The target is the membrane-bound lysozyme inhibitor of c-type lysozyme from an unclassified Synechococcus.

Target sequence: MSYRCSGGEQLEATYYELRDRSLAFVRLRLPDGRQLTLPQIASASGARFSADRELTWWIKGNSGFLQQRDSEGEWRVTLKDCDSVV

Starting nanobody (VHH), numbered sequentially along the chain: QVQLVESGGGLVQAGGSLRLSCTASGRTSGIVLVAWFRQAPGKERDRVSAIDIEYGLTWYHDSVKGRFTISRDNAKNTVYLQMNSLKPEDTAVYYCAAVQLPPENSLLFSDYWGQGTQVTVSS

A model of the two together, with the target as the first chain:
């Protein structure tokens, strides 16, 4: 799944789930070239994939955004309005 | 093609510490995520912690945050779970699982599980 964000950034995501559904995860290629593997965590809406102290990829429908912790521990949206492209 | 072996479980008093190890052998190239799970008698298996192998990014269940630390030593193909300030409710069989992605950029993956190691915390 490819996404384009409002700043023109591109992000690739592949979604996986184990057969017993004990773990879902995303393989995420960030605009800076890093490829991360993040577990899905509980979410009231959509799906959320997170490393607790670093970053969260949050999707709902065909849209998503990336949050990252700053040096003071506050979550900041660093990629926003990311829409899937065919 | 990958075998996982857990070690480090045992009996410990509340407030104590244990360090679990999960060592992978075989064709370990392409392992991208390792997770620890636990299952207490009469309960569903719960996810405890996970680590991204390449960058070392971590996740923890709320019930263990601040007490448990997951880490990896890629040179030894080993993931550790350091468990501090143990409580009786931490008593469970602990399992590690590894996810391996093939190099051909496929939607396929393989998952592997260890045999489990018993952790018993007495009051």

All structures and binding outcomes here are computed predictions, not measurements.

## Candidate 1: Phe109Met

The binder's Phe109, in CDR3, rests against target Tyr16, Glu17 and Leu18. With methionine there, the candidate is expected to be a stronger binder and becomes the working design. Met109 keeps only the Tyr16 contact, but binder Val32 and Phe37 reach target Arg27 and Leu23, and binder Arg45 forms a salt bridge with target Asp20. The flexible side chain may let the surrounding interface settle closer.

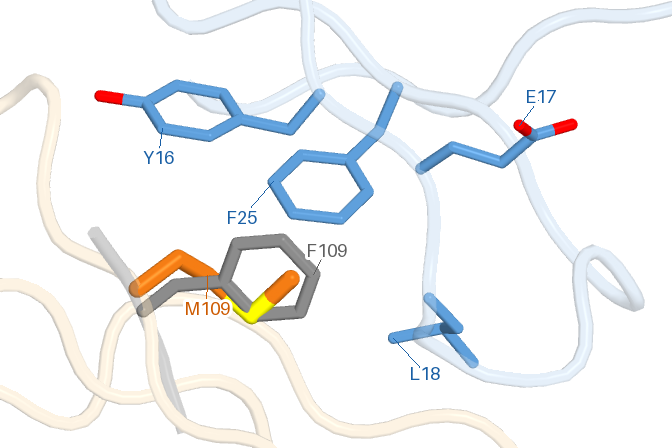
Phe109Met beside target Tyr16, Glu17, Leu18 and Phe25, with the old side chain gray, the new one orange and target residues blue. These views use one predicted model apiece and draw its polar contacts as dashes; the text follows the consensus of the predictions, so the two can differ.

## Candidate 2: Ala50Tyr

In CDR2, Ala50 only grazes target Pro39. The tyrosine variant scores below the working design. Tyr50 meets target Leu38 and Pro39 and hydrogen-bonds to the backbone of target Ser50, while binder Val32 loses target Thr37. Fitting the ring probably shifts the binder, at a cost the new contacts do not repay.

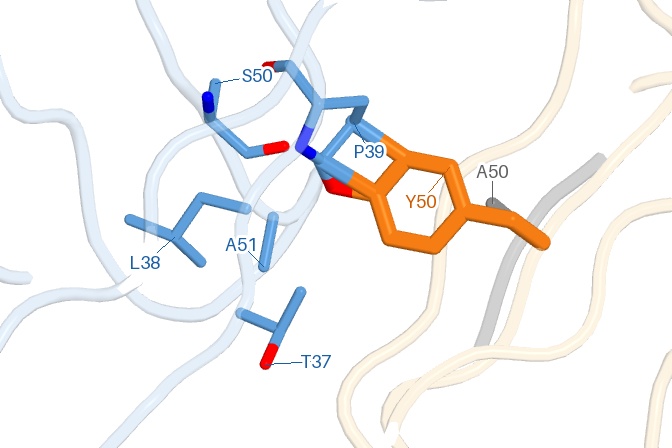
Ala50Tyr with target Thr37, Leu38, Pro39 and Ser50.

## Candidate 3: Ser106Pro/Asp111Ser

Both positions lie in CDR3. Ser106 brushes target Tyr16, while Asp111 contacts target Leu18 and Arg19, making a salt bridge with the arginine and a hydrogen bond to its backbone. By the model, this candidate is more likely to bind, and both edits are carried forward.

The Pro106 backbone hydrogen-bonds to Tyr16, Ser111 retains only Leu18, and binder Trp113 gains target Ser22. The recently acquired contacts of binder Phe37 and Arg45 disappear. The salt bridges seem dispensable, perhaps because burying charge is costly, and proline may stiffen the loop, but the two effects are not separated.

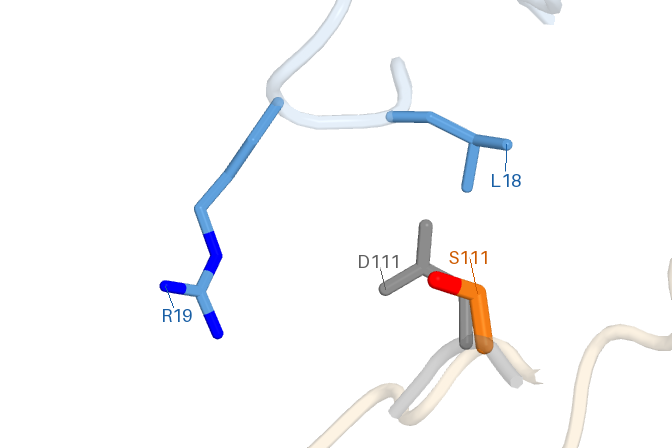
Asp111Ser next to target Leu18 and Arg19.

## Candidate 4: Val32Trp/Asp52Ala

Val32 in CDR1 lies against target Arg27 and Thr37, and the binder's Asp52 in CDR2 hydrogen-bonds to the Thr37 backbone. A much weaker binder is expected from this pair. Trp32 holds only Arg27, and Ala52 touches Thr37 without the hydrogen bond. Binder Tyr55, Leu101 and Trp113 also lose contacts. Crowding by tryptophan, the missing bond or both could be responsible.

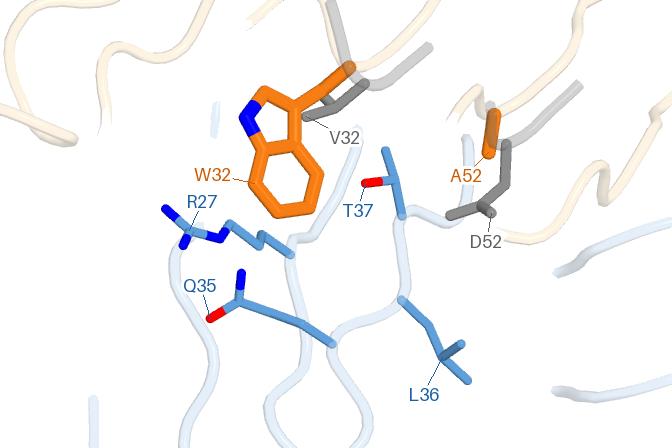
Val32Trp/Asp52Ala with target Arg27, Gln35, Leu36 and Thr37.

## Candidate 5: Val32Ile/Met109Phe

Binder Val32 contacts target Arg27 and Thr37, and Met109 now spans target Tyr16, Leu18 and Phe25. Enlarging the first and reverting the second makes binding less likely, by the model. Ile32 keeps both partners, but Phe109 misses Phe25 and binder Leu101 loses Arg27. This agrees with the earlier preference for methionine, although isoleucine may contribute.

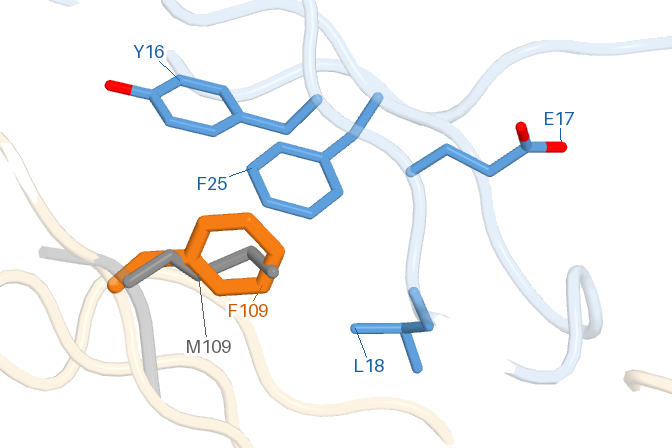
Met109Phe among target Tyr16, Glu17, Leu18 and Phe25.

## Candidate 6: Tyr55Asp

Tyr55 in CDR2 lies along a target strand at Arg34, Gln35 and Leu36. The candidate is expected to be a weaker binder than the working design. Asp55 forms a salt bridge with Arg34 and still touches Leu36, but gives up Gln35. Broad coverage by the ring appears to be worth more than the charge pair.

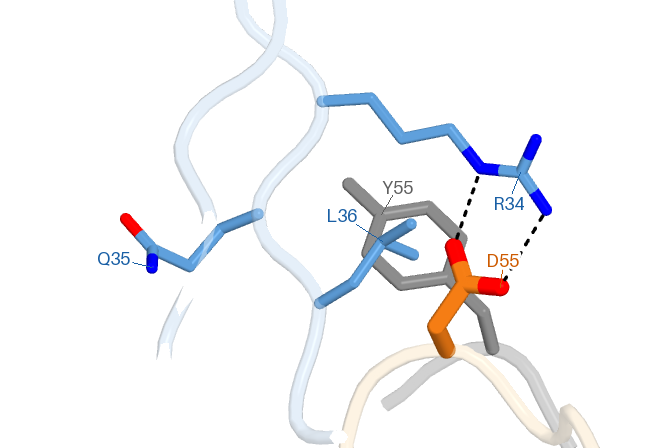
Tyr55Asp alongside target Arg34, Gln35 and Leu36.

## Candidate 7: Met109Phe/Ser111Trp

In CDR3, Met109 touches target Tyr16, Leu18 and Phe25, and Ser111 touches Leu18. This combination scores far below the working design. Phe109 again lacks the Phe25 contact, while Trp111 extends to target Arg19. The drop exceeds that of candidate 5, which shares the reversion, suggesting that bulk at position 111 adds a penalty.

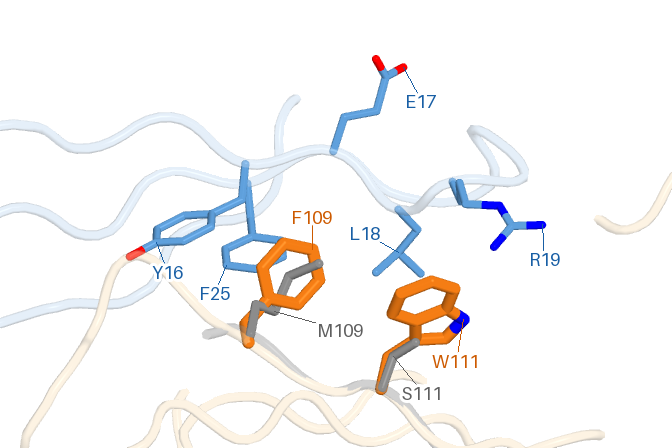
Met109Phe/Ser111Trp with target Tyr16, Leu18, Arg19 and Phe25.

## Candidate 8: Val99Ala

Val99 in CDR3 sits against target Phe25. Trimmed to alanine, the design is less likely to bind, by the model. Ala99 still reaches the ring, and binder Asp52 gains packing against target Thr37. The contacts show no obvious loss, though a methyl group presumably buries less of Phe25.

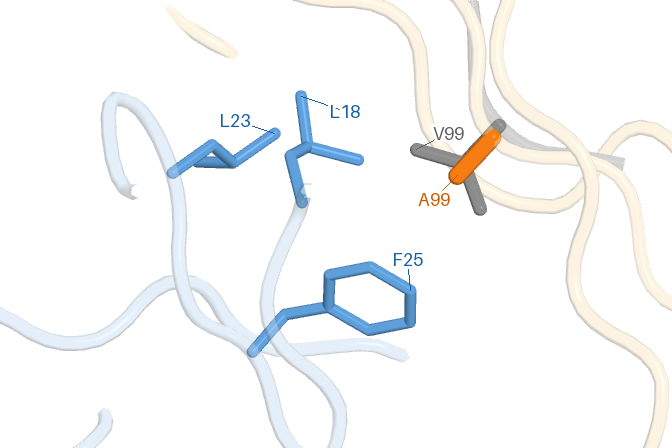
Val99Ala near target Leu18, Leu23 and Phe25.

## Candidate 9: Ser111Met

This edit changes only the binder's Ser111, which contacts target Leu18. The result is expected to be a much weaker binder. Met111 adds target Leu23, but binder Trp113 loses target Ser22. Together with the tryptophan variant, this suggests that position 111 needs to stay small for its neighbours to seat well.

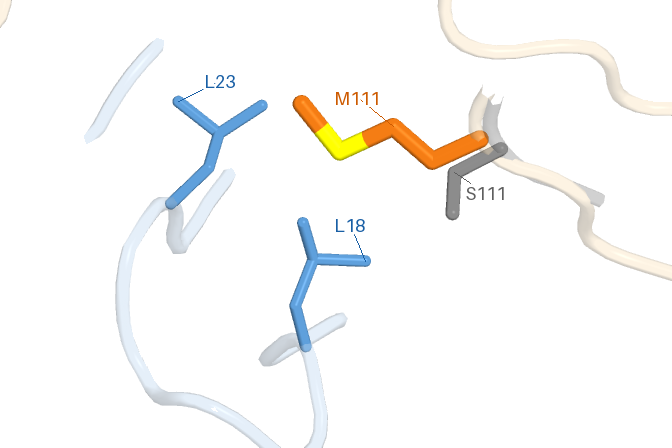
Ser111Met beside target Leu18 and Leu23.

## Candidate 10: Thr58Asn/Leu101Phe

Thr58 in CDR2 shares a backbone-to-backbone hydrogen bond with target Asp52, and Leu101 in CDR3 rests on target Tyr16 and Arg27. The model rates this candidate far less likely to bind. Asn58 preserves the bond, and Phe101 keeps both partners while adding target Phe25. These contacts do not explain the drop, and neither edit is isolated.

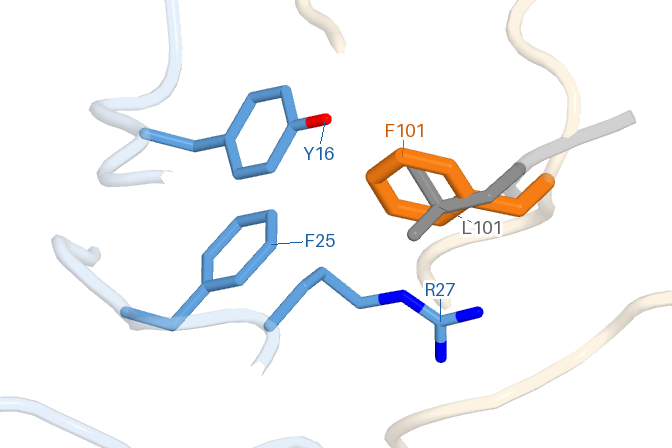
Leu101Phe with target Tyr16, Phe25 and Arg27.

## Candidate 11: Leu33Ile/Trp59Gln

Leu33 in CDR1 touches target Leu23, Phe25 and Thr37, while Trp59 in CDR2 covers target Pro39, Ile41 and Asp52. The candidate scores above the working design and replaces it. Ile33 trades Leu23 and Phe25 for Pro39, Gln59 keeps the tryptophan's partners, and binder Ala50 now sits against Pro39. A closer fit around this proline is a plausible cause, with credit going to the pair jointly.

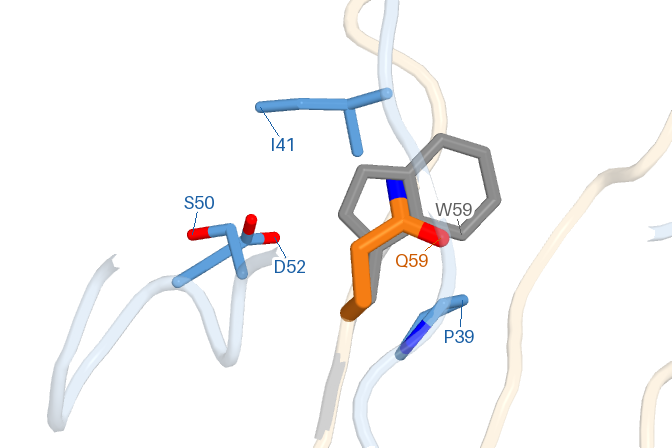
Trp59Gln near target Pro39, Ile41, Ser50 and Asp52.

## Candidate 12: Gly30Asn/Thr58Ala

Gly30 in CDR1 has no lasting contact with the target, and binder Thr58 bonds through its backbone to target Asp52. The candidate scores about level with the working design and is not adopted. Asn30 remains unengaged and Ala58 keeps the bond, which does not involve the side chain. Added contacts from binder Val99, Leu101 and Pro106 bring no evident benefit.

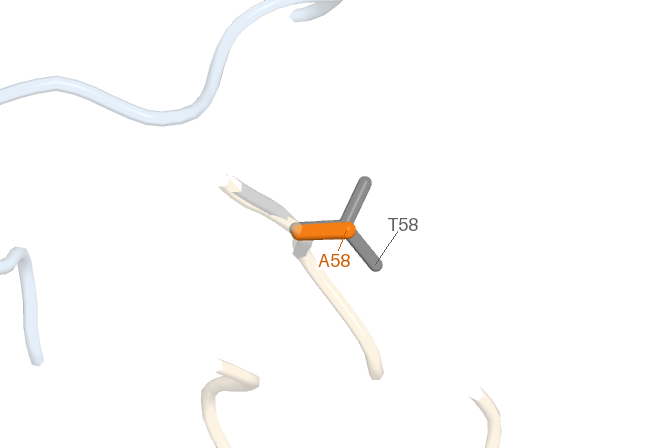
Thr58Ala, with no target residue near enough to be drawn.

## Candidate 13: Leu57Pro

Leu57 in CDR2 nestles among target Leu36, Ala51 and Glu54. With proline, a far weaker binder is expected. Pro57 only skims those residues, and binder Val32 loses target Thr37, although binder Lys65 gains a salt bridge with target Asp52. Proline probably leaves the site underfilled and may distort the backbone.

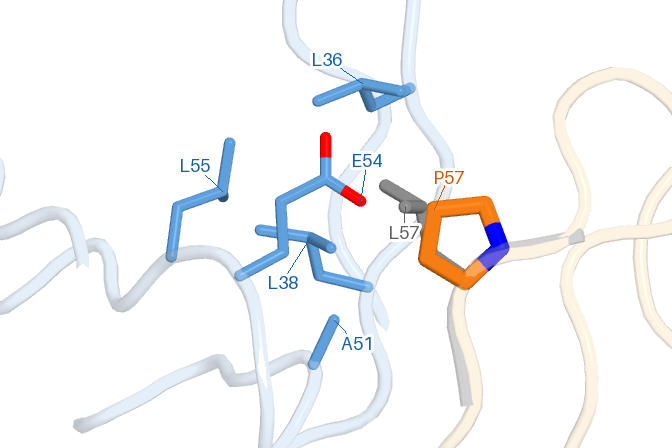
Leu57Pro among target Leu36, Leu38, Ala51 and Glu54.

## Candidate 14: Ile33Met/Leu57Ile

Binder Ile33 contacts target Thr37 and Pro39, and Leu57 contacts target Leu36, Ala51 and Glu54. Together the edits score far below the working design. Met33 adds target Leu23 and Phe25, Ile57 adds target Leu38, and binder Met109 loses Phe25. Met33 may displace Met109, or the β-branched isoleucine may fit poorly; the pair cannot distinguish these explanations.

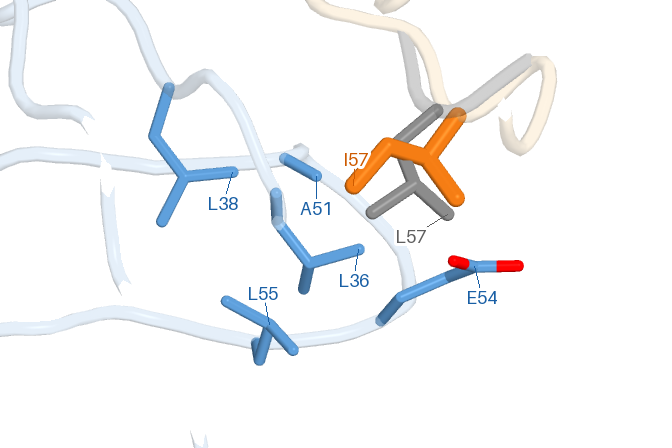
Leu57Ile with target Leu36, Leu38, Ala51 and Glu54.

## Candidate 15: Val32Phe/Pro106Glu

The binder's Val32 lies on target Arg27 and Thr37, while its Pro106 now only brushes target Tyr16. Binding is much less likely for this candidate, by the model. Phe32 adds target Phe25, and Glu106 finds no stable partner. Binder Ile33 loses target Pro39, and binder Leu101 loses both Tyr16 and Arg27. Every candidate with a larger residue at 32 separates Leu101 from Arg27, which suggests crowding, though each carries a second edit.

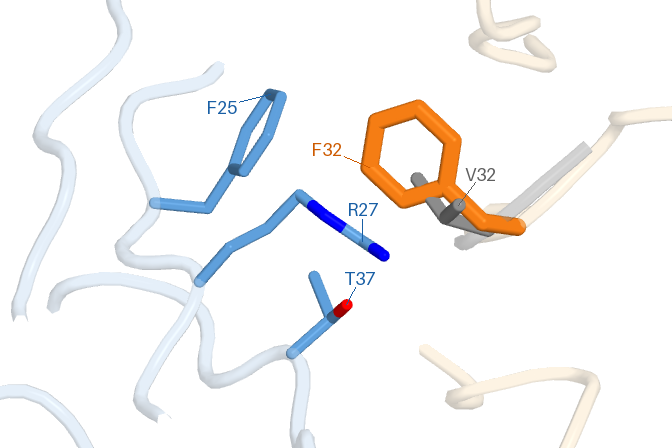
Val32Phe beside target Phe25, Arg27 and Thr37.

## Candidate 16: Asp52Thr/Leu101Tyr

Binder Asp52 touches target Thr37 and hydrogen-bonds to its backbone, and Leu101 contacts target Tyr16 and Arg27. The candidate is expected to be a much weaker binder. Tyr101 gains a hydrogen bond to Tyr16, but Thr52 lacks the one to Thr37. Binder Val32 loses both its partners, and Ile33 loses target Pro39. Either the missing bond or the larger ring could unseat CDR1.

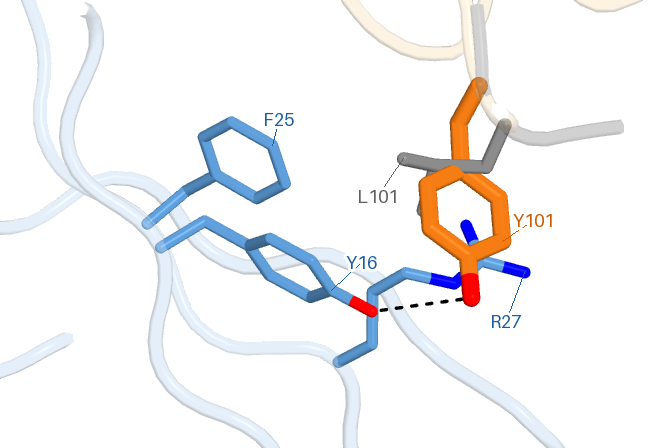
Leu101Tyr next to target Tyr16, Phe25 and Arg27.

## Candidate 17: Leu57Glu

This edit replaces the binder leucine that lies against target Leu36, Ala51 and Glu54. It scores far below the working design. Glu57 loses Leu36 and brings its negative charge close to that of Glu54. Repulsion and lost hydrophobic packing are the likely causes.

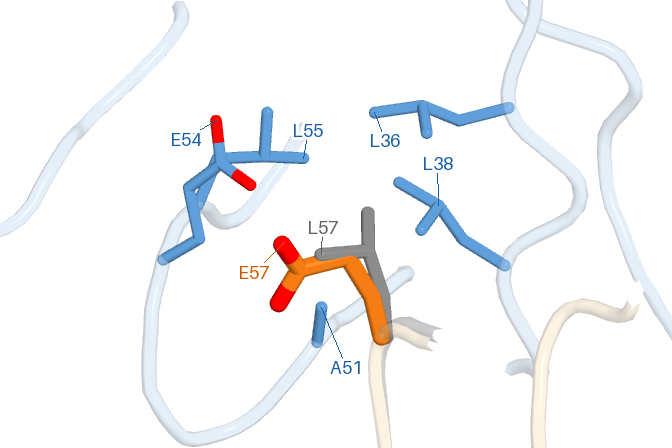
Leu57Glu near target Leu36, Leu38, Ala51 and Glu54.

## Candidate 18: Pro106Leu

Pro106 in CDR3 makes glancing contact with target Tyr16. By the model, the leucine variant is about as likely to bind, and the working design keeps proline. Leu106 is just as peripheral. This tolerance hints that proline's rigidity matters little here.

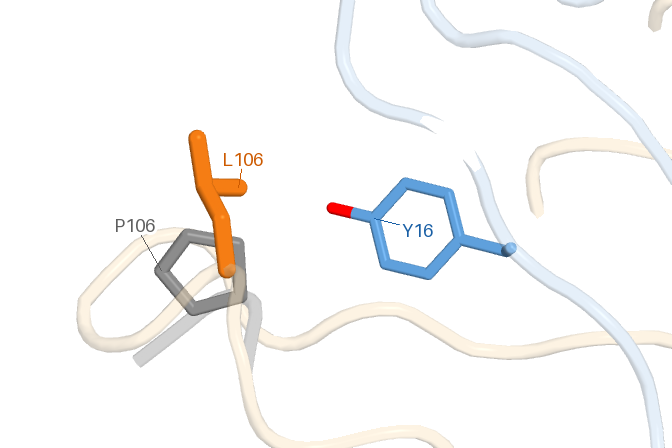
Pro106Leu beside target Tyr16.

## Candidate 19: Ile33Ser/Leu101Gly

Binder Ile33 rests on target Thr37 and Pro39, and Leu101 on target Tyr16 and Arg27. A far weaker binder is expected from these edits. The model cannot place the variant reliably, so its contacts are unknown. Removing hydrophobic side chains from both CDR1 and CDR3 plausibly leaves too little to hold the interface.

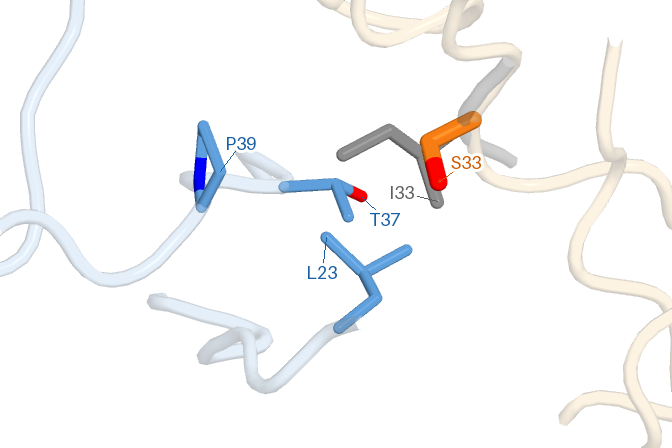
Ile33Ser, laid onto the working design's pose, with target Leu23, Thr37 and Pro39.

## Final design

The best design overall is candidate 11, which carries Leu33Ile/Trp59Gln/Ser106Pro/Phe109Met/Asp111Ser. It is expected to be a much stronger binder than the starting nanobody, and its interface is predicted with confidence.

Final sequence: QVQLVESGGGLVQAGGSLRLSCTASGRTSGIVIVAWFRQAPGKERDRVSAIDIEYGLTQYHDSVKGRFTISRDNAKNTVYLQMNSLKPEDTAVYYCAAVQLPPENPLLMSSYWGQGTQVTVSS

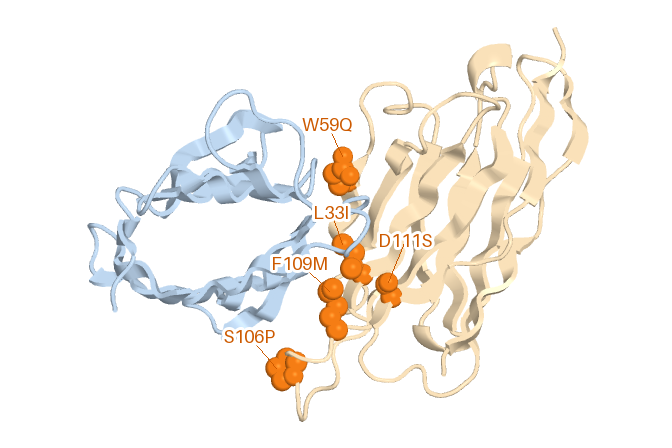
The final complex, with the target pale blue, the binder pale orange and side chains that differ from the start as orange spheres.

## What the target wants from a binder

On the target face formed by Tyr16, Leu18, Phe25 and Arg27, the predictions favor medium-sized, nonaromatic hydrophobic side chains: binder Val32, Val99, Leu101 and Met109. Single edits support valine over alanine at 99 and methionine over phenylalanine at 109, whereas the evidence at 32 and 101 comes only from paired edits. Beside target Leu18, a small residue such as serine is preferred at binder position 111.

Along the target strand from Arg34 to Pro39, the predictions favor the binder's aromatic Tyr55 and hydrophobic Leu57, with Ile33 and Gln59 as a pair and a small Ala50 around Pro39. Hydrogen bonds from binder Asp52 and Arg47 to the target backbone persist in the final design, as do those from the backbones of binder Thr58 and Tyr60 to target Asp52. Both candidates that replace binder Asp52 score far lower, though neither changes it alone. Binder positions 30 and 106 appear more tolerant.

The predictions argue against bulk at binder positions 50 and 111, and probably at 32 and 101, against acidic residues at 55 and 57, and against proline at 57. An added contact or salt bridge is a poor guide on its own, since several candidates gain one and still score below the working design.